# Shaping a minibinder against XerD

The starting design is an 89-residue helical minibinder aimed at XerD, a tyrosine recombinase from Clostridium.

Target sequence: MRPASIKTYEDVVYHIWYKFYNKEGLIKDITKDLFDNFIMFLKQKMNEKDSSIQSNIKKMRTILYYFMKLGYLEKFKIDNIKVDKDSIETYTDEELKILLEKPNLERCTFVQYRNWCIINFLLATGARISSIINIKIEDLDFENDLVTYRHTKNRKKHIVPISKSLREILIEYLQYRQSAEKSDYLFVTAFGDKCGRINLVASINDYNRKRGVMRTGVHKFRHTFAKKWVMSGGNIFKLQKILQHSTMEMVKNYVNIFNSD

Starting design: MEENEIYAEFELRYLEAEDEFDDAAEDYESGNPDSKKKLKKLKKKVRDLIKELKVFAKYAKETGSPFYIEAKSIVKFLKEILKVIKKLL

This is the structural model for those sequences.
Amino acid sequence: MRPASIKTYEDVVYHIWYKFYNKEGLIKDITKDLFDNFIMFLKQKMNEKDSSIQSNIKKMRTILYYFMKLGYLEKFKIDNIKVDKDSIETYTDEELKILLEKPNLERCTFVQYRNWCIINFLLATGARISSIINIKIEDLDFENDLVTYRHTKNRKKHIVPISKSLREILIEYLQYRQSAEKSDYLFVTAFGDKCGRINLVASINDYNRKRGVMRTGVHKFRHTFAKKWVMSGGNIFKLQKILQHSTMEMVKNYVNIFNSD
Amino acid sequence: MEENEIYAEFELRYLEAEDEFDDAAEDYESGNPDSKKKLKKLKKKVRDLIKELKVFAKYAKETGSPFYIEAKSIVKFLKEILKVIKKLL
């Protein structure tokens, strides 16, 4: 194993650390709290690539431990840190603002409009994509603000509330849906057919990338719903039912991941 | 095949594995004798998916792909599914 070059450590100091810490700042003033702020700076200002952040932390730790050994600053422990667990797995509010901006109905394609409606649906309900593709128009109960997810592998049904804002979006979508006599399914292709899971996932991820959200994932909408539910203090047993999880252990994964706040 | 399409296929396999897990776990909770057979098959499927996705994540890391972080996130959730499968078996 070859040791890292001195140039690699110089690059971290001059190109990354000094963007955070004033070059004229005193070495003795570098504390554990300051280093924790450096980690937050890396998460916020750097491209948020996991490997790059961990590498920069590791190199700065090596440098600071050497200075601590020489007595230039007070000793403190710098642990190995998983730096992006929470921010990687959900959409940020900034990303959601971009994704939820309504397309211009006079200029957009049907697919762009449908995907905007589906994203609103996913974020409002935490639905699985497999449930979305099987919703029929008759499964919408606007009188009671309910939707029924009919198709599971065990063929059981789930009834989930819809918000007033989602209701209004769905009412509008039904005016533009071009499913004539081809399909009873709520969300359809441009040709009026039932959406396939493969094509729909690809279509939504393409929608997200074209809006500049490059860290895309259809599964992230469901994770974002769960995060917002937990962070608002929502009932965990109700969350299990809404997310259609058969075990509380899967819901515990969301609680454990987000509880670090 | 484009990187976006490769990632989309991995995401789809993850979504399917999550659905299969919750179905099999429901069968287990209701005492269905076929549930353990389903969980054993799913255990192998999830292990293989994790291995393949780690290879993709390594490629994504080396090429600076936006999918690196998301691929690692999916591996993490698949590992959690795998842990629960092992507890039920």

Helices 1 and 3 form the binding face. On helix 1, Glu11 hydrogen-bonds to the target's Asn205 and His219, while Asp19 and Asp22 pair with target Arg128. Helix 3 lies across target Arg215, His223 and Met250.

Every structure and effect described here is computed by prediction, not measured. Each step modifies the incumbent, the best design so far. Substituted residues belong to the binder, and their contact partners to the target.

## Helix 3 and its surroundings

Glu18 grazes Arg222 and Met250, among others, Pro66 rests on Met214, and Ser73 brushes Glu89. Would Glu18 to Asp, Pro66 to Ile and Ser73 to Tyr make a stronger or weaker candidate?

Weaker, the prediction suggests. Asp18 only grazes Met250, Ile66 stays on Met214, and Tyr73 packs against Ser87, Ile88 and Glu89. The ring may be too bulky for this loop, but no single substitution can be blamed.

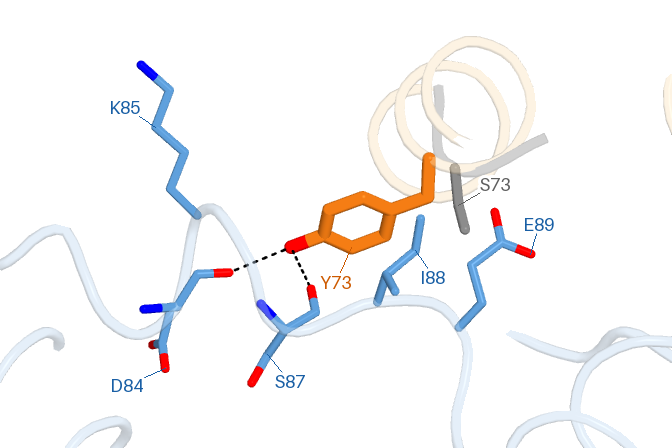
Ser73 to Tyr beside target Ser87, Ile88 and Glu89, with the old side chain gray, the new one orange and target residues blue. Each close-up shows one of several predicted models, with close polar atoms joined by dashes; the text goes by what most predictions agree on, which may be fewer bonds.

Asp22 contacts Arg128, His245 and Ser246, Lys38 has no steady partner, and Ile69 leans on Arg215. Does combining Asp22 to Glu, Lys38 to Glu and Ile69 to Gly worsen predicted binding?

No, the two are comparable, and the incumbent stays. Glu22 keeps its neighbors but loses the Arg128 salt bridge, while Glu38 and Gly69 make no steady contact. A new salt bridge from binder Asp27 to Lys153 may help offset the losses.

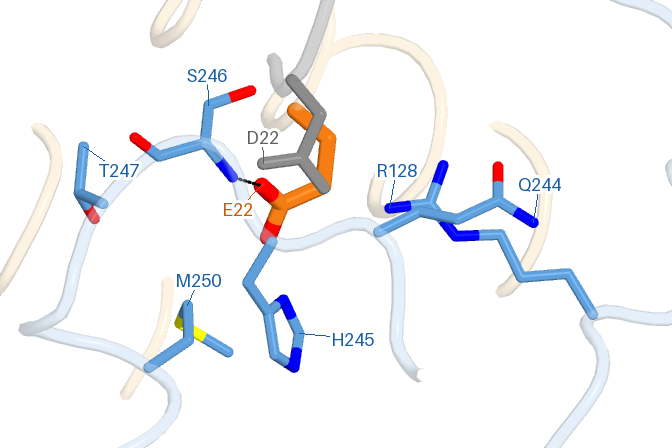
Asp22 to Glu near target Arg128, His245 and Ser246.

Lys76 has no steady contact with the target. Is binding enhanced by Lys76 to Phe?

Yes, in the model, and this variant becomes the incumbent. Phe76 packs against Asp86, Ile88, Asn253 and Ile257. The ring probably covers a partly nonpolar patch that suits a flexible, charged lysine poorly.

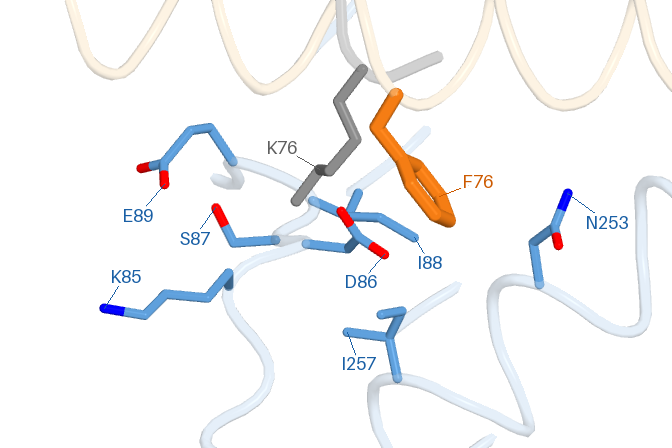
Lys76 to Phe among target Asp86, Ile88, Asn253 and Ile257.

Tyr7 skims Thr216 and His219, Phe76 fills its patch, Glu80 rests on Met250 and Asn253, and Lys87 pairs with Glu249. With Tyr7 to Ser, Phe76 to Ala, Glu80 to Leu and Lys87 to Asn, does the variant bind less well?

Yes, it is expected to. Ser7 loses contact, Ala76 reaches only Ser87, Leu80 meets Val83, Ile88 and Asn253, and Asn87 forms no salt bridge. Losing the ring is a plausible cause, though it is not isolated here.

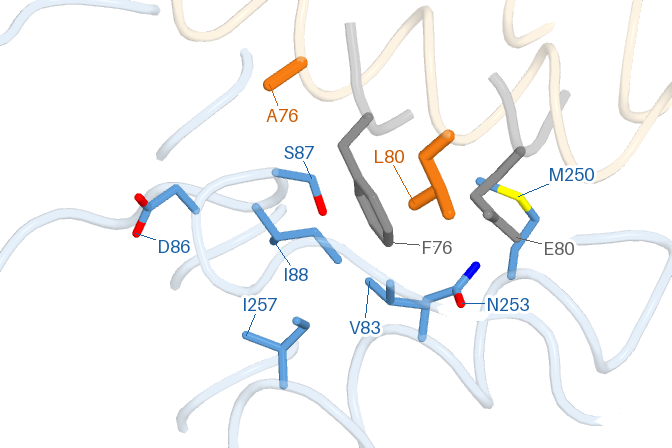
Phe76 to Ala and Glu80 to Leu near target Ser87, Ile88 and Asn253.

## Around the target's Arg128, Met214 and His219

Asn4 grazes Arg209, Leu15 packs on His219, Asp19 bridges Arg128 and Arg197, and Asp22 holds Arg128, His245 and Ser246. Is binding up, down or flat after Asn4 to Asp, Leu15 to Arg, Asp19 to His and Asp22 to Glu?

Sharply down in the prediction, with no reliable placement of the binder. Removing an acid and adding an arginine near the target's arginines could be responsible. Glu22 was tolerated earlier, in different company.

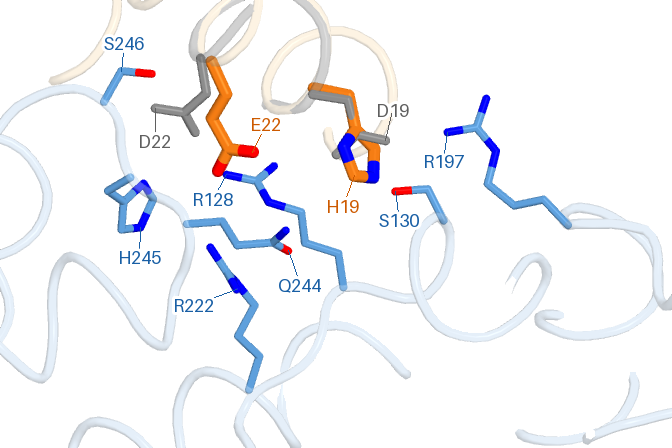
Asp22 to Glu and Asp19 to His, laid onto the earlier design's pose, near target Arg128, Ser130 and Arg197.

Glu11 hydrogen-bonds to Asn205, His219 and the backbone of Val218 and His219. How would Glu11 to Asp change the interaction?

It is predicted to weaken it greatly. Asp11 keeps its bonds to His219 and the Val218 backbone but loses Asn205 and the His219 backbone. In this design, the shorter acid apparently cannot span the whole site.

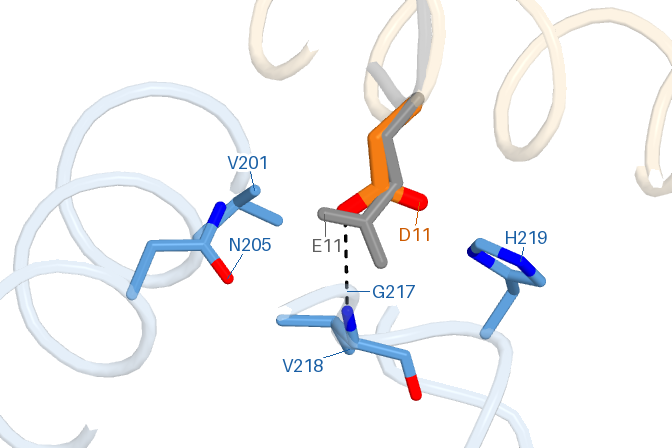
Glu11 to Asp near target Asn205, Val218 and His219, with the old binder laid onto the new pose.

Phe67 makes only glancing contact with Met214. Would Phe67 to Ala give a stronger or weaker candidate?

Weaker, by the computation. Ala67 has no steady partner, and binder residues 22, 66 and 76 each lose a contact. So small a direct contact hardly explains this; the ring may help position helix 3.

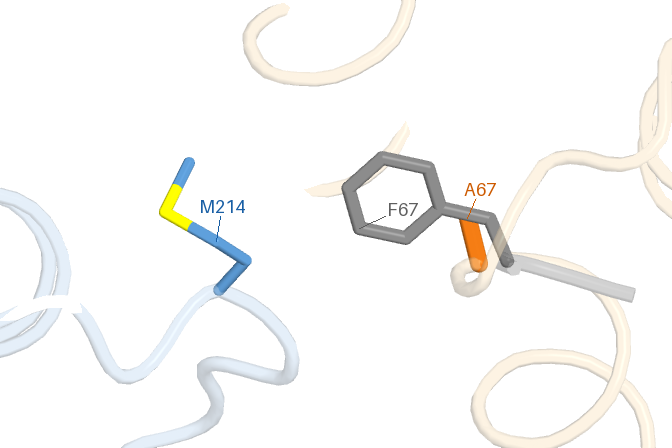
Phe67 to Ala beside target Met214.

## The acidic face of helix 1

Ala8 has no steady partner, Asp23 pairs with Lys153, and Pro66 now rests on Arg215. Is binding worse with Ala8 to Asp, Asp23 to Glu and Pro66 to Tyr?

No, it is modelled as better, and all three carry forward. Asp8 hydrogen-bonds to Asn205 and forms a salt bridge with Arg209, Glu23 meets Arg155, and Tyr66 covers Met214 and Arg215. Charge pairing and broader packing could both contribute.

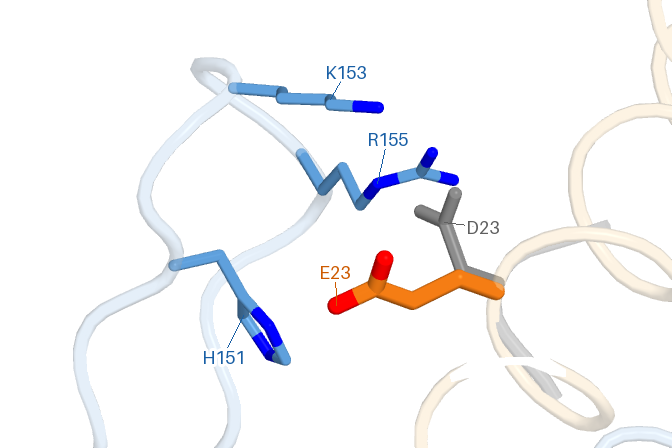
Asp23 to Glu near target His151, Lys153 and Arg155.

Glu11 still bonds to Asn205, Val218 and His219, now with binder Asp8 nearby. Is binding enhanced by Glu11 to Asp in this incumbent?

No, predicted binding is essentially unaltered, and Glu11 stays. This time Asp11 keeps all those hydrogen bonds and also touches Val201. The three intervening substitutions, perhaps Asp8 especially, may hold the helix where a shorter acid can reach.

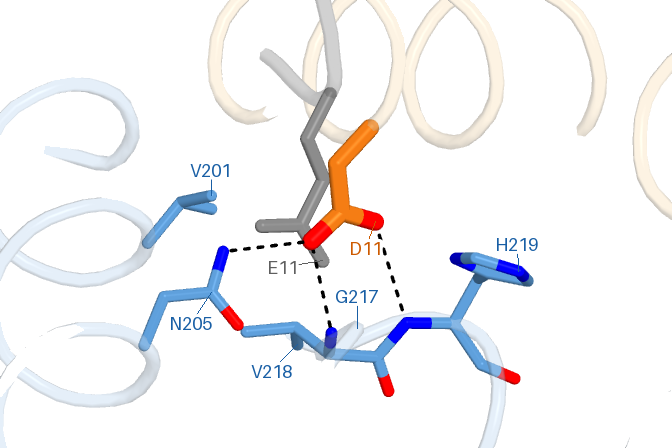
Glu11 to Asp among target Val201, Asn205, Val218 and His219.

Glu18 pairs with Arg222, Asp22 with Arg128, and Lys87 with Glu249. Does a variant with Glu18 to Asn, Asp22 to Ser and Lys87 to His bind less well?

Yes, far less well in the prediction, which finds no dependable binding position. All three salt-bridging charges disappear together, a likely cause that cannot be divided among them.

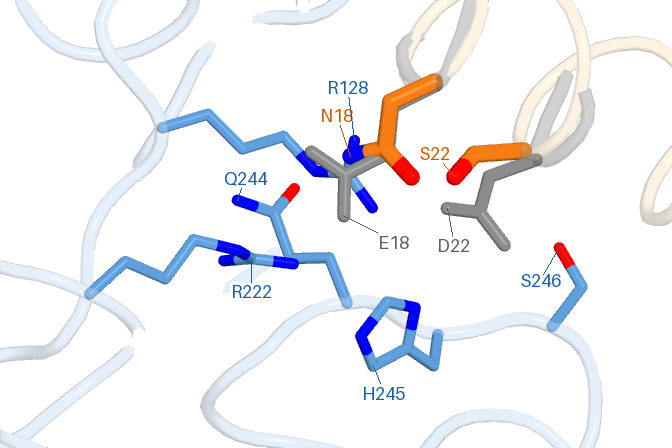
Asp22 to Ser and Glu18 to Asn, laid onto the earlier design's pose, near target Arg128, Arg222 and Ser246.

Asn4 touches Arg209, Glu18 pairs with Arg222, Glu26 pairs with Arg155, and Val84 packs on Glu249. Does binding go up, down or stay flat after Asn4 to His, Glu18 to Asp, Glu26 to Gln and Val84 to Ile?

Up, as computed, and all four join the incumbent. His4 stays on Arg209, Asp18 switches to Arg128, Gln26 hydrogen-bonds to Arg155, and Ile84 extends to Met250. Another acid on Arg128 and extra nonpolar contact may help, although Asp18 also appeared in the unsuccessful first step.

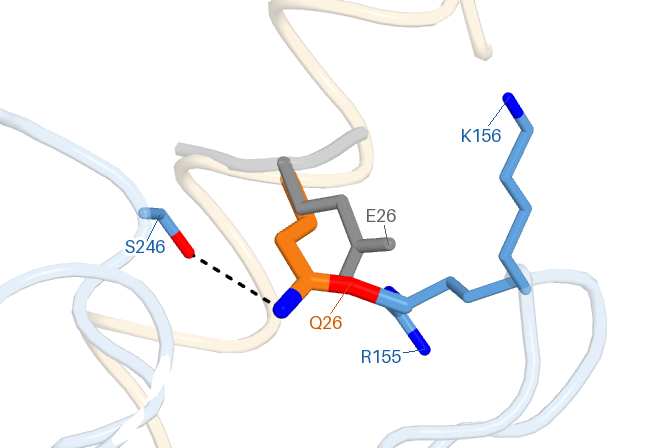
Glu26 to Gln near target Arg155, Lys156 and Ser246.

Asp19 bridges Arg128 and Arg197 and hydrogen-bonds to Ser130. What would Asp19 to Gly do to the interaction?

It would weaken it, the model indicates. Gly19 makes no steady contact, and binder Phe21 loses Met250. The missing carboxylate is the likely cause, and glycine may also loosen the helix.

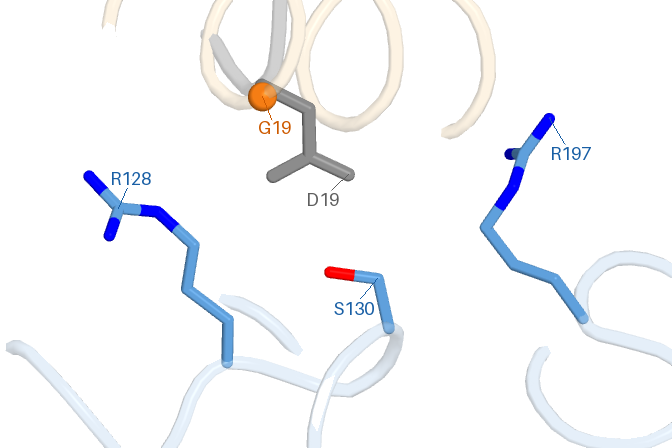
Asp19 to Gly near target Arg128, Ser130 and Arg197.

## Near the target's Ile88, Arg155 and Asn253

Tyr14 packs on His219, Ser73 bonds to the Glu89 backbone, and Phe76 contacts Asp86, Ile88 and Asn253. Would Tyr14 to Phe, Ser73 to Asp and Phe76 to Asn yield a stronger or weaker candidate?

Weaker, according to the prediction. Phe14 and Asp73 preserve the old contacts, but Asn76 trades its packing for a hydrogen bond to the Asp84 backbone. Both the lost ring and an added acid beside an acidic loop are suspects.

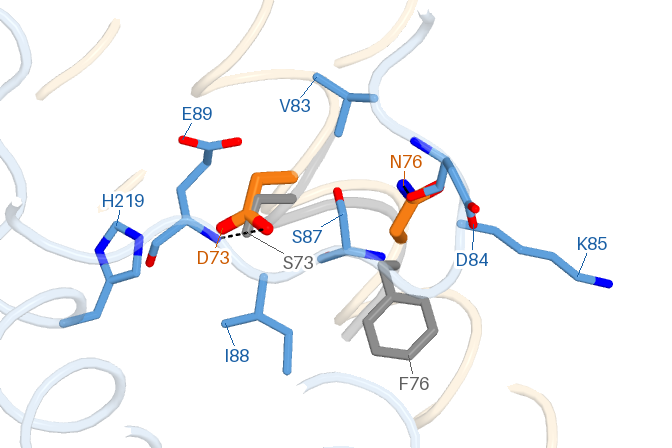
Ser73 to Asp and Phe76 to Asn near target Asp84, Ile88 and Glu89.

Glu23 now only brushes Arg155, Asp27 has no steady partner, and Glu80 rests on Asn253. Is binding worse with Glu23 to Arg, Asp27 to Tyr and Glu80 to Ile?

Yes, it is predicted to be worse. Arg23 makes no steady contact, Tyr27 skims Lys153 and Asn154, and Ile80 adds Met250, while binder Gln26 loses Arg155. Making this stretch of helix 1 more positive probably suits the basic loop opposite poorly.

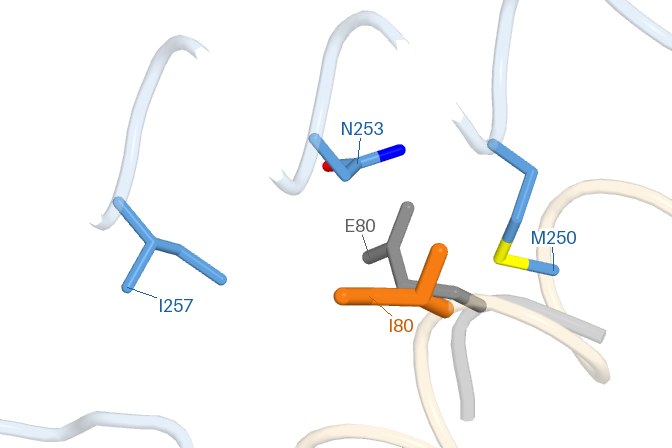
Glu80 to Ile near target Met250, Asn253 and Ile257.

## What XerD wants from a binder

The best design carries His4, Asp8, Asp18, Glu23, Gln26, Tyr66, Phe76 and Ile84. Its modelled interface is confident, and its predicted binding is far better than that of the start.

Final design: MEEHEIYDEFELRYLEADDEFDEAAQDYESGNPDSKKKLKKLKKKVRDLIKELKVFAKYAKETGSYFYIEAKSIVFFLKEILKIIKKLL

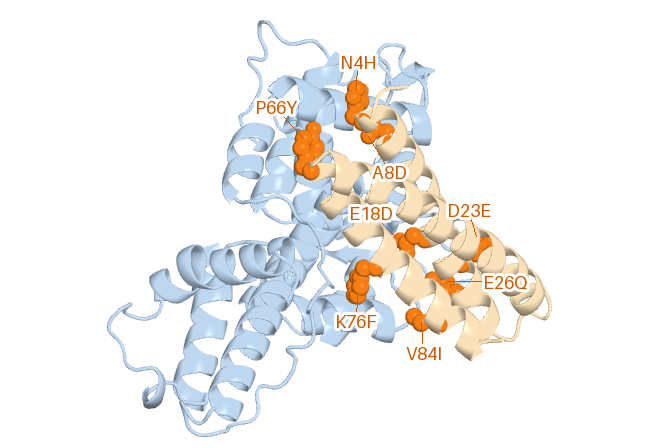
The final complex, with the target pale blue, the binder pale orange and side chains that differ from the start as orange spheres.

The predictions favor an acidic helix 1. Binder Asp18, Asp19 and Asp22 gather around target Arg128, with Asp19 the one tested alone. Binder Asp8 and Glu11 serve the site formed by target Asn205, Arg209 and His219. Glutamate is the safer choice at 11, since aspartate is tolerated in only one of two backgrounds.

On helix 3, they favor large side chains at particular spots. The clearest is Phe76 against target Ile88 and Asn253, and Phe67 is worth keeping despite its slight contact. Binder Tyr66, Phe77, Ile81 and Ile84 add packing and Lys87 pairs with target Glu249, though none is tested alone.

The predictions argue against stripping acids from helix 1, adding arginines opposite the target's basic patches, or replacing the rings at 67 and 76 with small or polar residues.